# Editing a nanobody against herpesvirus uracil-DNA glycosylase

A leucine on a surface loop is the most distinctive residue of this site, a hydrophobic side chain among serines, a histidine and an arginine. It belongs to the target, an alphaherpesvirus uracil-DNA glycosylase, which removes uracil from DNA.

Target sequence: MPYTRHALREYERRSRVEQVLPPKADIFAWTRYAAPEDIKVVILGQDPYHSRGQAHGLAFSVNRGVPVPPSLQNIYAAVQKNFPGAPRPSHGCLEDWARRGVLLLNTSLTVRSGAPGSHSSLGWGRLVHAVLARLSAESGPLVFMLWGAHAQRAFGAAGKRHLVLTYSHPSPLSRAPFVHCTHFAEANAFLEQHGRGGVDWSIV

Starting nanobody: EVQLVESGGGLVQTGDSLRLSCAASGSTFGVDYSAWFRQAPGKQRELVARVSSDGSTSYADFAKVRFTISRDTAKQTVYLQMSSLRPEDTAVYYCAVDISNQLYWGQGTQVTVSS

Modelled complex:
Amino acid sequence: MPYTRHALREYERRSRVEQVLPPKADIFAWTRYAAPEDIKVVILGQDPYHSRGQAHGLAFSVNRGVPVPPSLQNIYAAVQKNFPGAPRPSHGCLEDWARRGVLLLNTSLTVRSGAPGSHSSLGWGRLVHAVLARLSAESGPLVFMLWGAHAQRAFGAAGKRHLVLTYSHPSPLSRAPFVHCTHFAEANAFLEQHGRGGVDWSIV
Amino acid sequence: EVQLVESGGGLVQTGDSLRLSCAASGSTFGVDYSAWFRQAPGKQRELVARVSSDGSTSYADFAKVRFTISRDTAKQTVYLQMSSLRPEDTAVYYCAVDISNQLYWGQGTQVTVSS
């Protein structure tokens, strides 16, 4: 894709003069956990965590051994409320969700260390939009979870066979408490209705 | 590095107004998720007001009439306009900002309201 070549050229230029996150090997990690036909749920993030050691290529996810960020703590609380008895994870690595068909995709794939938003104009947005459009056109019924205004603005249209769910951002500073978000149960109900099987949202 | 710089605190008299400011630097994202908290001596930190990404606001009961939170996302600045100040508003006021799922706190600015 021409958007990929442009974005990678700008990435390489920036990486010569600044520390770029996540590590190069992780930039496309979101492509490696499930085949496109096995994707069931799409969750959009904005850009990678900007402190060294946090980001590993999956939106909202942090490496093991890193404290769970406040937004992800609220996501976990919502999961527990959706599924009483679910354990509360002690880590923030969401690789198991990715293996189970949850696409955890940031709209900017890289960031300069310590400088959130620094790569928002680098060209990732057009690539990500193209990926979402292709996934929407070519896959079975999907659930899109759009948390907050950025994700909702970044999302294009979806075909009628897909479920689009919107809610406040999981930030502790959002007006609506994220713990009351029912998206995880709603996603599973929709996926079961369409013969795709629900997602096991538990993390161990 | 993202840094928060708070200003506008000080010693004032009952009935006075103050405007607190919190400027965030080191990010190209605006301050889309932000709040003011306060902590009086011997008490727990409590929410004063918040503003979310869509511009919607909410307030603690004590603040609903007398205080206004606002923001300028282009300047990456959050404001708290406080009016009709009372001695019970005496506290250290803290700015909190969520940028890219990371929560930042200011160092706090003292507001002291004398009777």

All structures here are computed, and their consequences for binding are predictions that no experiment has checked. Numbering is sequential along each chain and follows no antibody scheme.

At the start, binder Phe37, Ala96, Asp98 and Leu103 surround target Leu173. Of the binding loops, CDR1 lies along target Pro116, CDR2 meets target Arg175, and CDR3 reaches target Asp47 and His50. Edits are always to the binder, and each mutant is compared with the current lead, the best design so far.

## Aspartate in place of Phe29

Problem: Does the Asp29 mutant hold the target more tightly?

Solution: Seemingly not; its predicted grip loosens greatly. In CDR1, Phe29 rests against target Gln46, Asp47, Pro116, Gly117 and Ser120. The mutant cannot be placed reliably, but trading the ring for a negative charge near target Asp47 plausibly costs packing and adds repulsion.

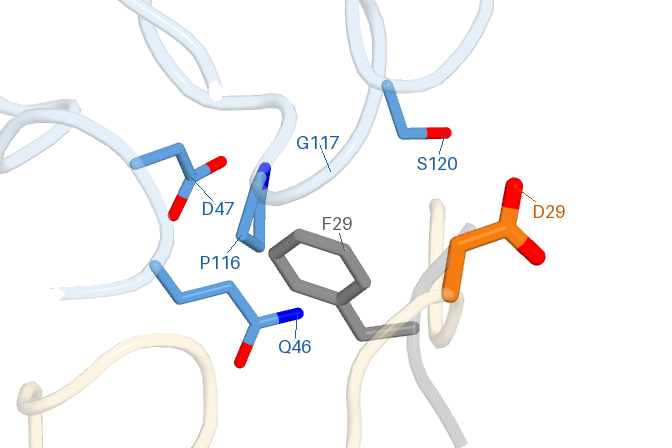
Aspartate (orange) in place of Phe29 (gray), with target Gln46, Asp47 and Pro116 (blue). In every panel, a dashed line is a polar contact in that particular model; the text counts only contacts that most of the models share.

## Threonine in place of Ser27, tryptophan in place of Phe29, glycine in place of Ser100

Problem: Would these edits be worth keeping?

Solution: Not especially; predicted binding barely changes, and the lead stays. Thr27 preserves serine's hydrogen bond to the target's Pro116 backbone. Trp29 packs only against target Gly117, and Gly100 in CDR3 gives up a hydrogen bond to target Asp47. New packing between binder Arg50 and target Ser174 may partly compensate.

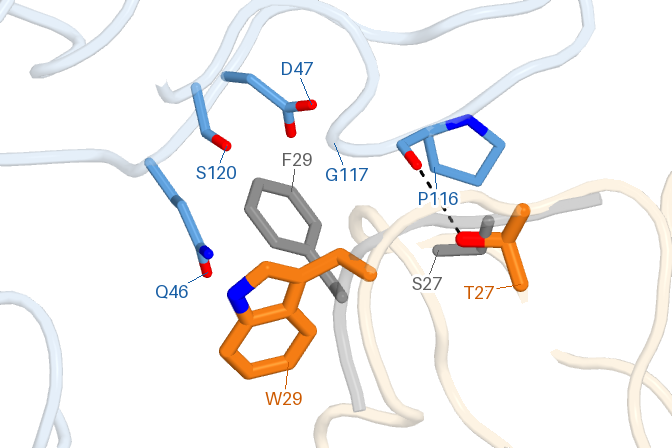
Tryptophan in place of Phe29 and threonine in place of Ser27, with target Pro116 and Gly117.

## Valine in place of Ile99, histidine in place of Tyr104

Problem: Say whether this CDR3 pair raises binding.

Solution: It doesn't; predicted binding falls sharply. In the lead, Ile99 touches target Pro116 and Tyr104 hydrogen-bonds to target His50. The shorter replacements might fail to reach these partners, but the mutant has no dependable bound model, and neither edit can be singled out.

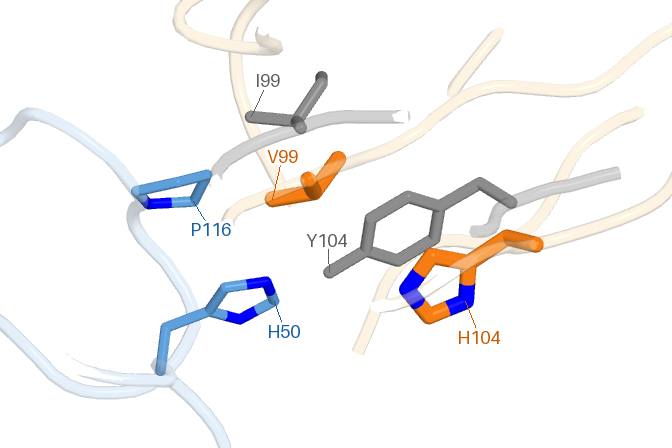
Valine in place of Ile99 and histidine in place of Tyr104, with target His50 and Pro116.

## Tryptophan in place of Ser34

Problem: Would one anticipate weaker binding from the Trp34 mutant?

Solution: Yes, much weaker binding is expected. Ser34 in CDR1 only grazes target Leu173. With tryptophan, no convincing complex emerges, perhaps because its large ring crowds the binder residues around that leucine.

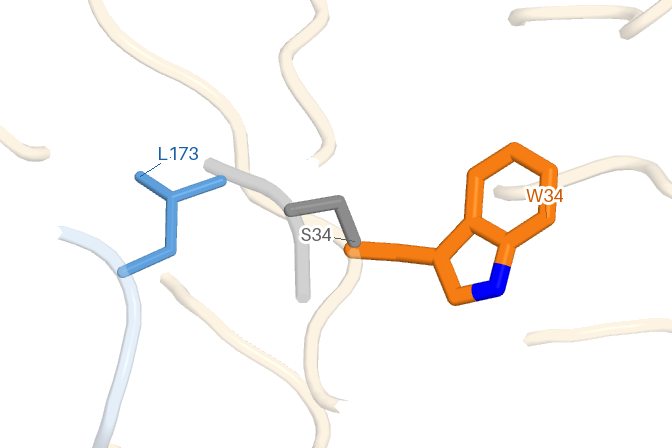
Tryptophan in place of Ser34, with target Leu173.

## Glutamine in place of Thr28, tryptophan in place of Phe29, arginine in place of Ser52

Problem: Does this mutant take a firmer hold?

Solution: Seemingly not; its computed hold is far looser. Thr28 and Phe29 originally contact target Pro116 and Gly117, while Ser52 in CDR2 hydrogen-bonds to the target's Arg175 backbone. The new contacts are too uncertain to read. Trp29 is tolerated in an earlier combination, so suspicion leans toward Gln28, or toward repulsion between Arg52 and the target arginine.

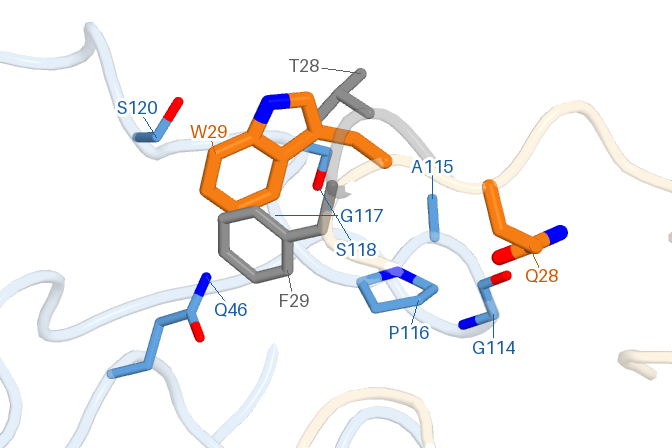
Tryptophan in place of Phe29 and glutamine in place of Thr28, with target Pro116 and Gly117.

## Glutamate in place of Gly26, isoleucine in place of Phe29

Problem: If adopted, would these CDR1 edits earn their place?

Solution: No, predicted binding declines. Position 26 only skims the target either way, but Ile29 trades the ring's broad packing for a glancing touch on target Pro116. Binder Ser27 and Thr28 also lose hydrogen bonds to that proline, suggesting that the loop shifts away.

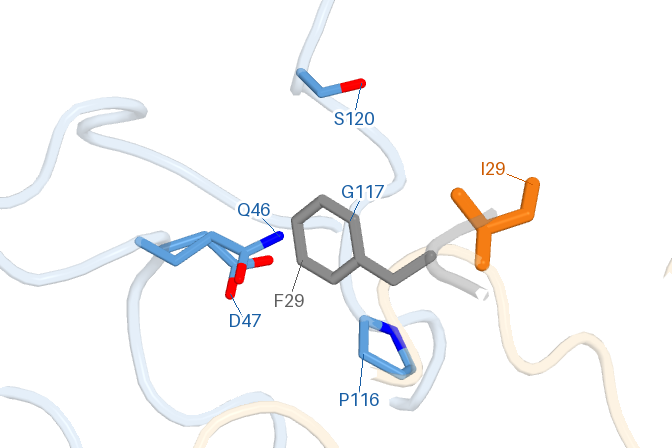
Isoleucine in place of Phe29, with target Gln46, Asp47 and Pro116.

## Tryptophan in place of Ser52

Problem: Say whether tryptophan at this CDR2 position raises binding.

Solution: It does, in the prediction. Serine's hydrogen bond to the target's Arg175 backbone gives way to one with the Leu173 backbone, and the ring lies against target Ser174 and Arg175. Binder Asp54 also gains a salt bridge to that arginine. Tryptophan may suit this loop by offering both a flat surface and a hydrogen-bond donor. This mutant becomes the current lead.

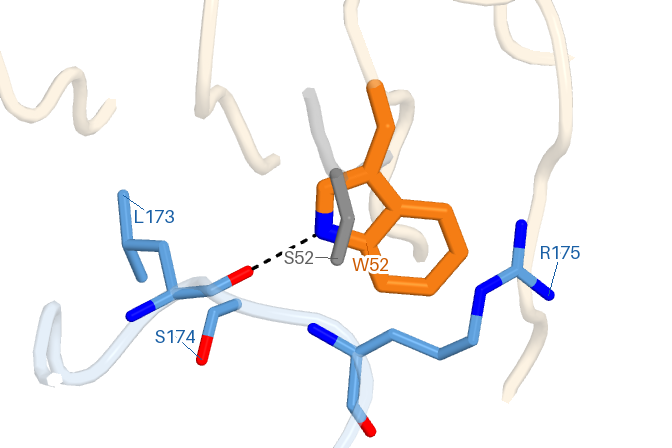
Tryptophan in place of Ser52, with target Leu173, Ser174 and Arg175.

## Histidine in place of Tyr33

Problem: Should the His33 mutant bind less well than the current lead?

Solution: Yes, weaker binding is predicted. Tyr33 in CDR1 spans target His169, Ser171, Leu173 and Ser174, whereas histidine keeps only the leucine. The smaller ring probably covers this loop less effectively, and binder Thr28 loses hydrogen bonds as well.

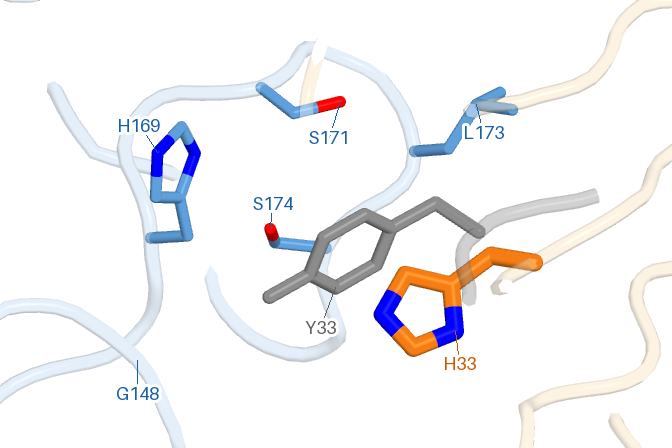
Histidine in place of Tyr33, with target His169, Ser171 and Leu173.

## Proline in place of Val31, aspartate in place of Ser56, arginine in place of Ser100

Problem: Does this mutant grip the target more tightly?

Solution: Seemingly yes; modelled binding improves. Hydrogen bonds from the serines become salt bridges, Asp56 pairing with target Arg175 and Arg100 with target Asp47. Arg100 also lies against target Gln46, Pro116 and Gly117, while binder Ser27 and Thr28 lose bonds to that proline. Position 31 has no lasting contact before or after. Charge pairing is the likely benefit, though no edit is isolated. All three pass into the current lead.

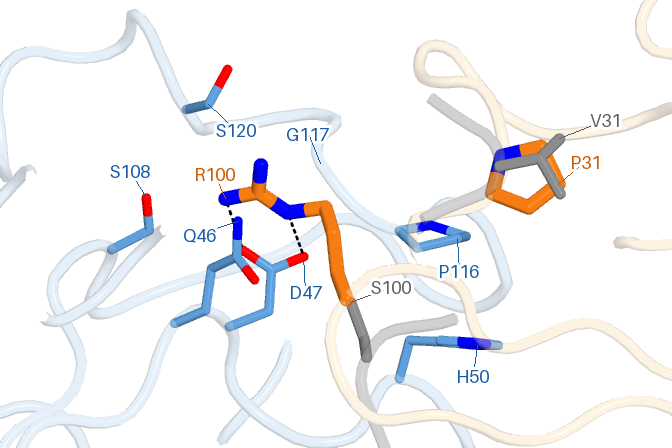
Arginine in place of Ser100 and proline in place of Val31, with target Gln46, Asp47 and Pro116.

## Histidine in place of Tyr33, leucine in place of Gln102

Problem: Would this pair be worth adopting for binding?

Solution: Not especially; computed binding is about level, and neither edit is kept. His33 again retains only target Leu173. Leu102 in CDR3 still touches target Tyr49 but loses glutamine's packing and hydrogen bond with target His50. Since His33 alone is unfavorable, Leu102 seems to offset it, although the contacts do not show how.

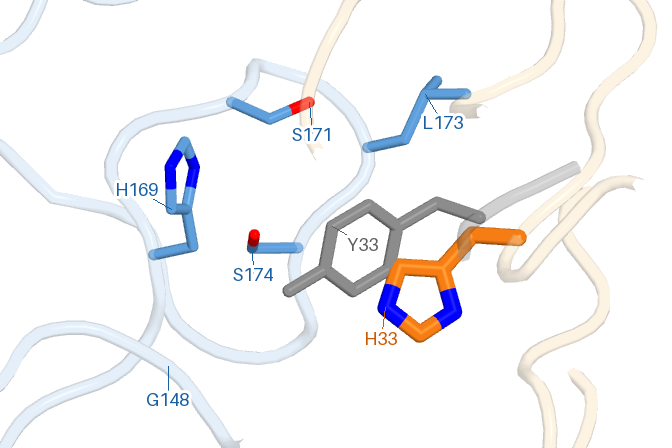
Histidine in place of Tyr33, with target His169, Leu173 and Ser174.

## Glutamate in place of Trp52, threonine in place of Gln102

Problem: Say whether these edits strengthen binding.

Solution: They are predicted to. Yet Glu52 merely brushes target Arg175, giving up tryptophan's packing, and Thr102 touches target His50 without glutamine's hydrogen bond. Binder Asp54 loses its salt bridge too. Meanwhile, binder Arg50 takes over tryptophan's bond to the target's Leu173 backbone and settles against target Ser174. That rearrangement may help, but the contacts explain the gain poorly. Both edits enter the current lead.

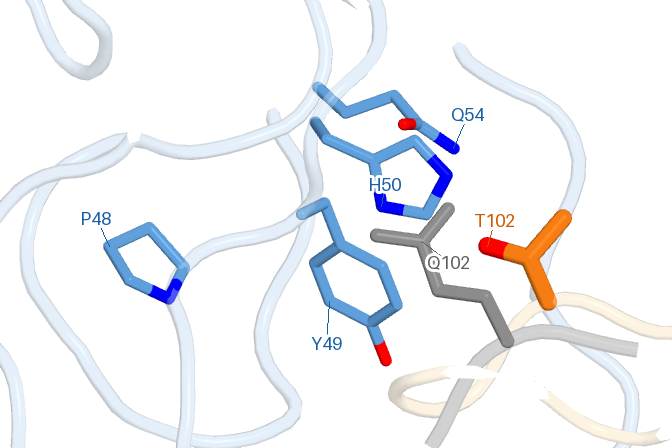
Threonine in place of Gln102, with target Tyr49, His50 and Gln54.

## Leucine in place of Arg50, glycine in place of Ser58, isoleucine in place of Leu103

Problem: Would one anticipate a loss of binding here?

Solution: Yes, a loss is expected. Leu50 still touches target Arg175, but its side chain cannot hydrogen-bond to the target's Leu173 backbone. Gly58 loses only a marginal contact. Ile103 keeps target Pro70 but exchanges Leu173 for Pro172. A looser fit around the target leucine is a plausible shared cause.

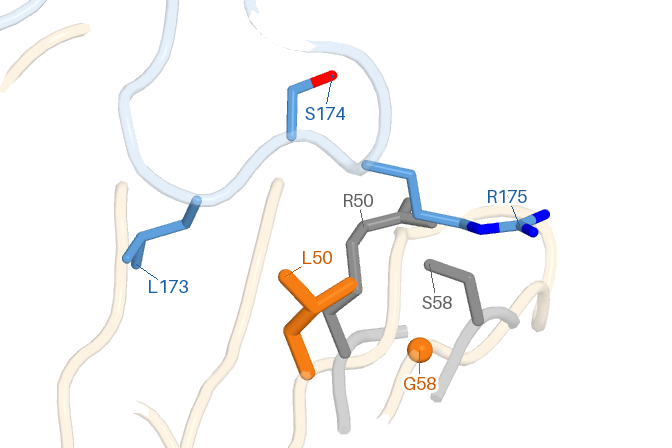
Leucine in place of Arg50 and glycine in place of Ser58, with target Leu173 and Arg175.

## Phenylalanine in place of Tyr33, aspartate in place of Arg50, glutamine in place of Asp56

Problem: Does this mutant hold on more firmly?

Solution: Seemingly not; its modelled grip is far weaker. Phe33 keeps tyrosine's packing partners, but Asp50 hardly reaches target Leu173, Ser174 and Arg175, and Gln56 loses the salt bridge to that arginine. The contacts point toward the CDR2 edits without clearing phenylalanine.

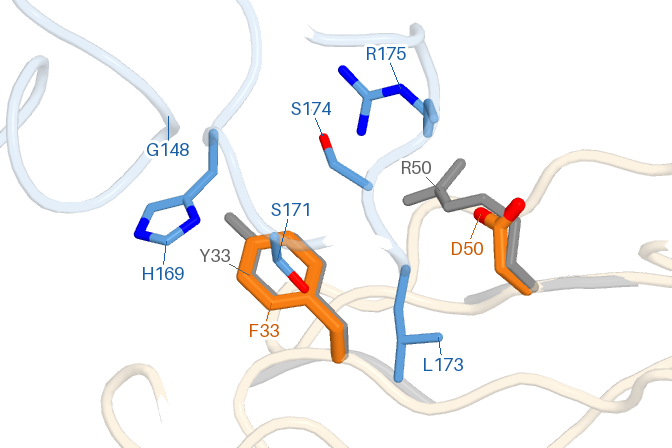
Phenylalanine in place of Tyr33 and aspartate in place of Arg50, with target His169, Leu173 and Arg175.

## Isoleucine in place of Glu52, valine in place of Leu103

Problem: Would these edits be worth carrying forward?

Solution: No, predicted binding declines steeply. Ile52 loses glutamate's faint contact with target Arg175. Val103, like isoleucine before it, meets target Pro70 and Pro172 but misses Leu173. Side chains that branch close to the backbone may lack the right shape here, although neither is tested alone.

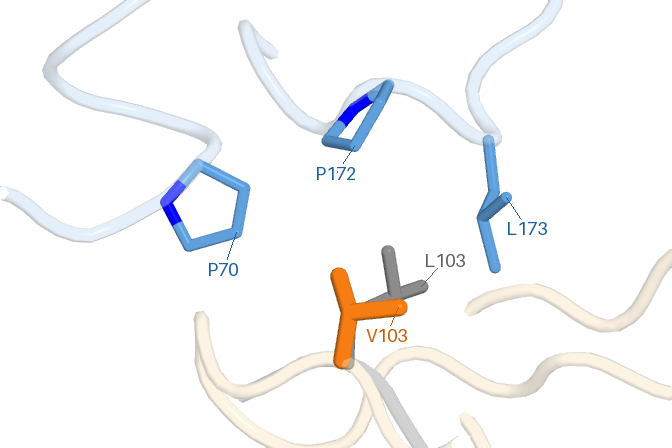
Valine in place of Leu103, with target Pro70, Pro172 and Leu173.

## Threonine in place of Tyr33, serine in place of Asp56

Problem: Say whether this combination improves binding.

Solution: It doesn't; computed binding drops greatly. Of tyrosine's partners, Thr33 keeps only target Leu173, while Ser56 scarcely meets target Arg175, where aspartate makes a salt bridge. Lost ring coverage and lost charge pairing probably both contribute.

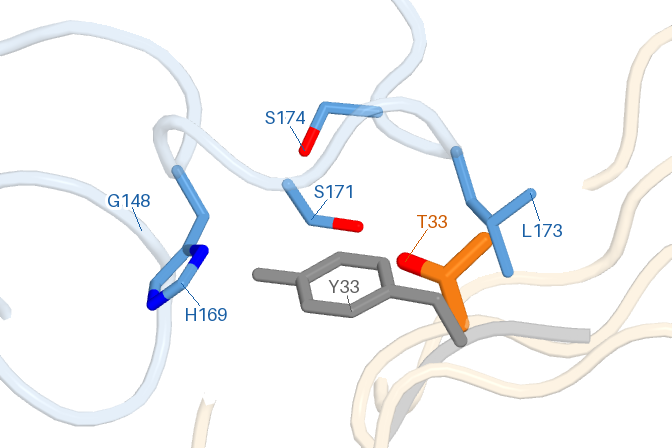
Threonine in place of Tyr33, with target His169, Ser171 and Leu173.

## Leucine in place of Phe29, serine in place of Asp56, serine in place of Arg100

Problem: Would one expect this mutant to trail the current lead?

Solution: Yes, it is predicted to bind less well. Phe29 by now packs only against target Gly117, and Leu29 adds packing and a backbone hydrogen bond with target Pro116. The serines, however, reduce the salt bridges with target Arg175 and Asp47 to hydrogen bonds, which apparently outweighs any gain in CDR1.

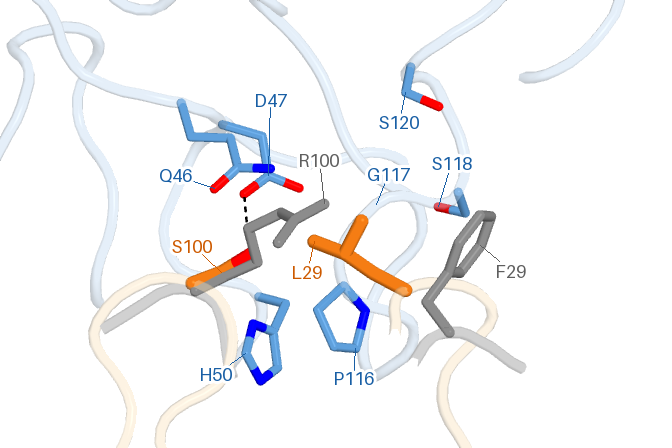
Serine in place of Arg100 and leucine in place of Phe29, with target Asp47, Pro116 and Gly117.

## Tryptophan in place of Ser58, asparagine in place of Arg100

Problem: Does this pair tighten the nanobody's hold?

Solution: Seemingly not; the predicted hold weakens greatly. Ser58 grazes target Arg175, whereas Trp58 finds no stable partner. Asn100 touches target Asp47 and hydrogen-bonds to its backbone and that of target Pro48, but loses the salt bridge and arginine's wider packing. Either the missing charge or the added bulk could be responsible.

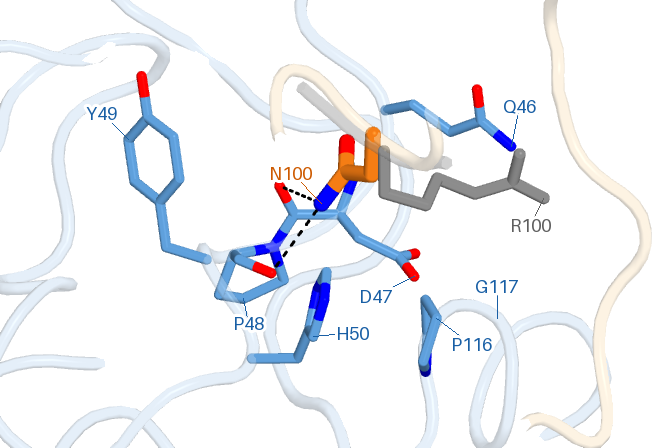
Asparagine in place of Arg100, with target Asp47, Pro48 and Pro116.

## The resulting design and what the target wants

The best design carries proline in place of Val31, glutamate in place of Ser52, aspartate in place of Ser56, arginine in place of Ser100 and threonine in place of Gln102. It is predicted to bind far better than the start, with a confidently modelled interface.

Final sequence: EVQLVESGGGLVQTGDSLRLSCAASGSTFGPDYSAWFRQAPGKQRELVARVESDGDTSYADFAKVRFTISRDTAKQTVYLQMSSLRPEDTAVYYCAVDIRNTLYWGQGTQVTVSS

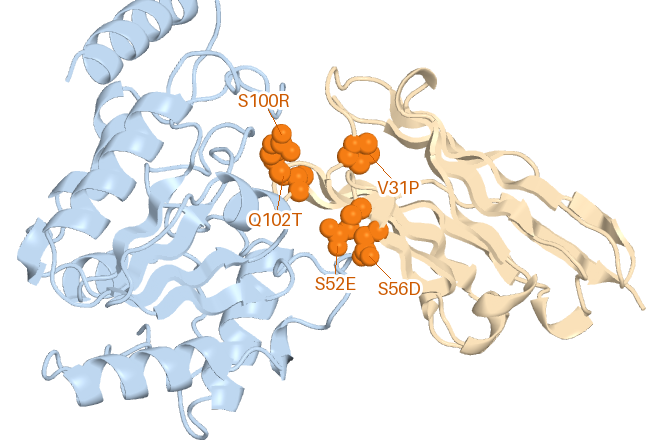
The final complex, with the target pale blue, the binder pale orange and side chains that differ from the start as orange spheres.

The predictions favor enclosing target Leu173, here with binder Tyr33, Ala35, Phe37, Ala96, Asp98 and Leu103. A broad aromatic ring appears to suit position 33, leucine position 103, and arginine position 50, where it bonds to the target backbone.

They also favor complementary charges: aspartate at 56 for target Arg175, and arginine at 100 for target Asp47. Every mutant that removes either fares worse, though always alongside other edits. Binder Ile99, Asn101 and Tyr104 extend the interface to target Pro116, Ser71 and His50, while positions 52 and 102 accept varied side chains.

The models argue against aspartate at 29 and tryptophan at 34 and, less directly, against shortening both 99 and 104 or putting valine or isoleucine at 103.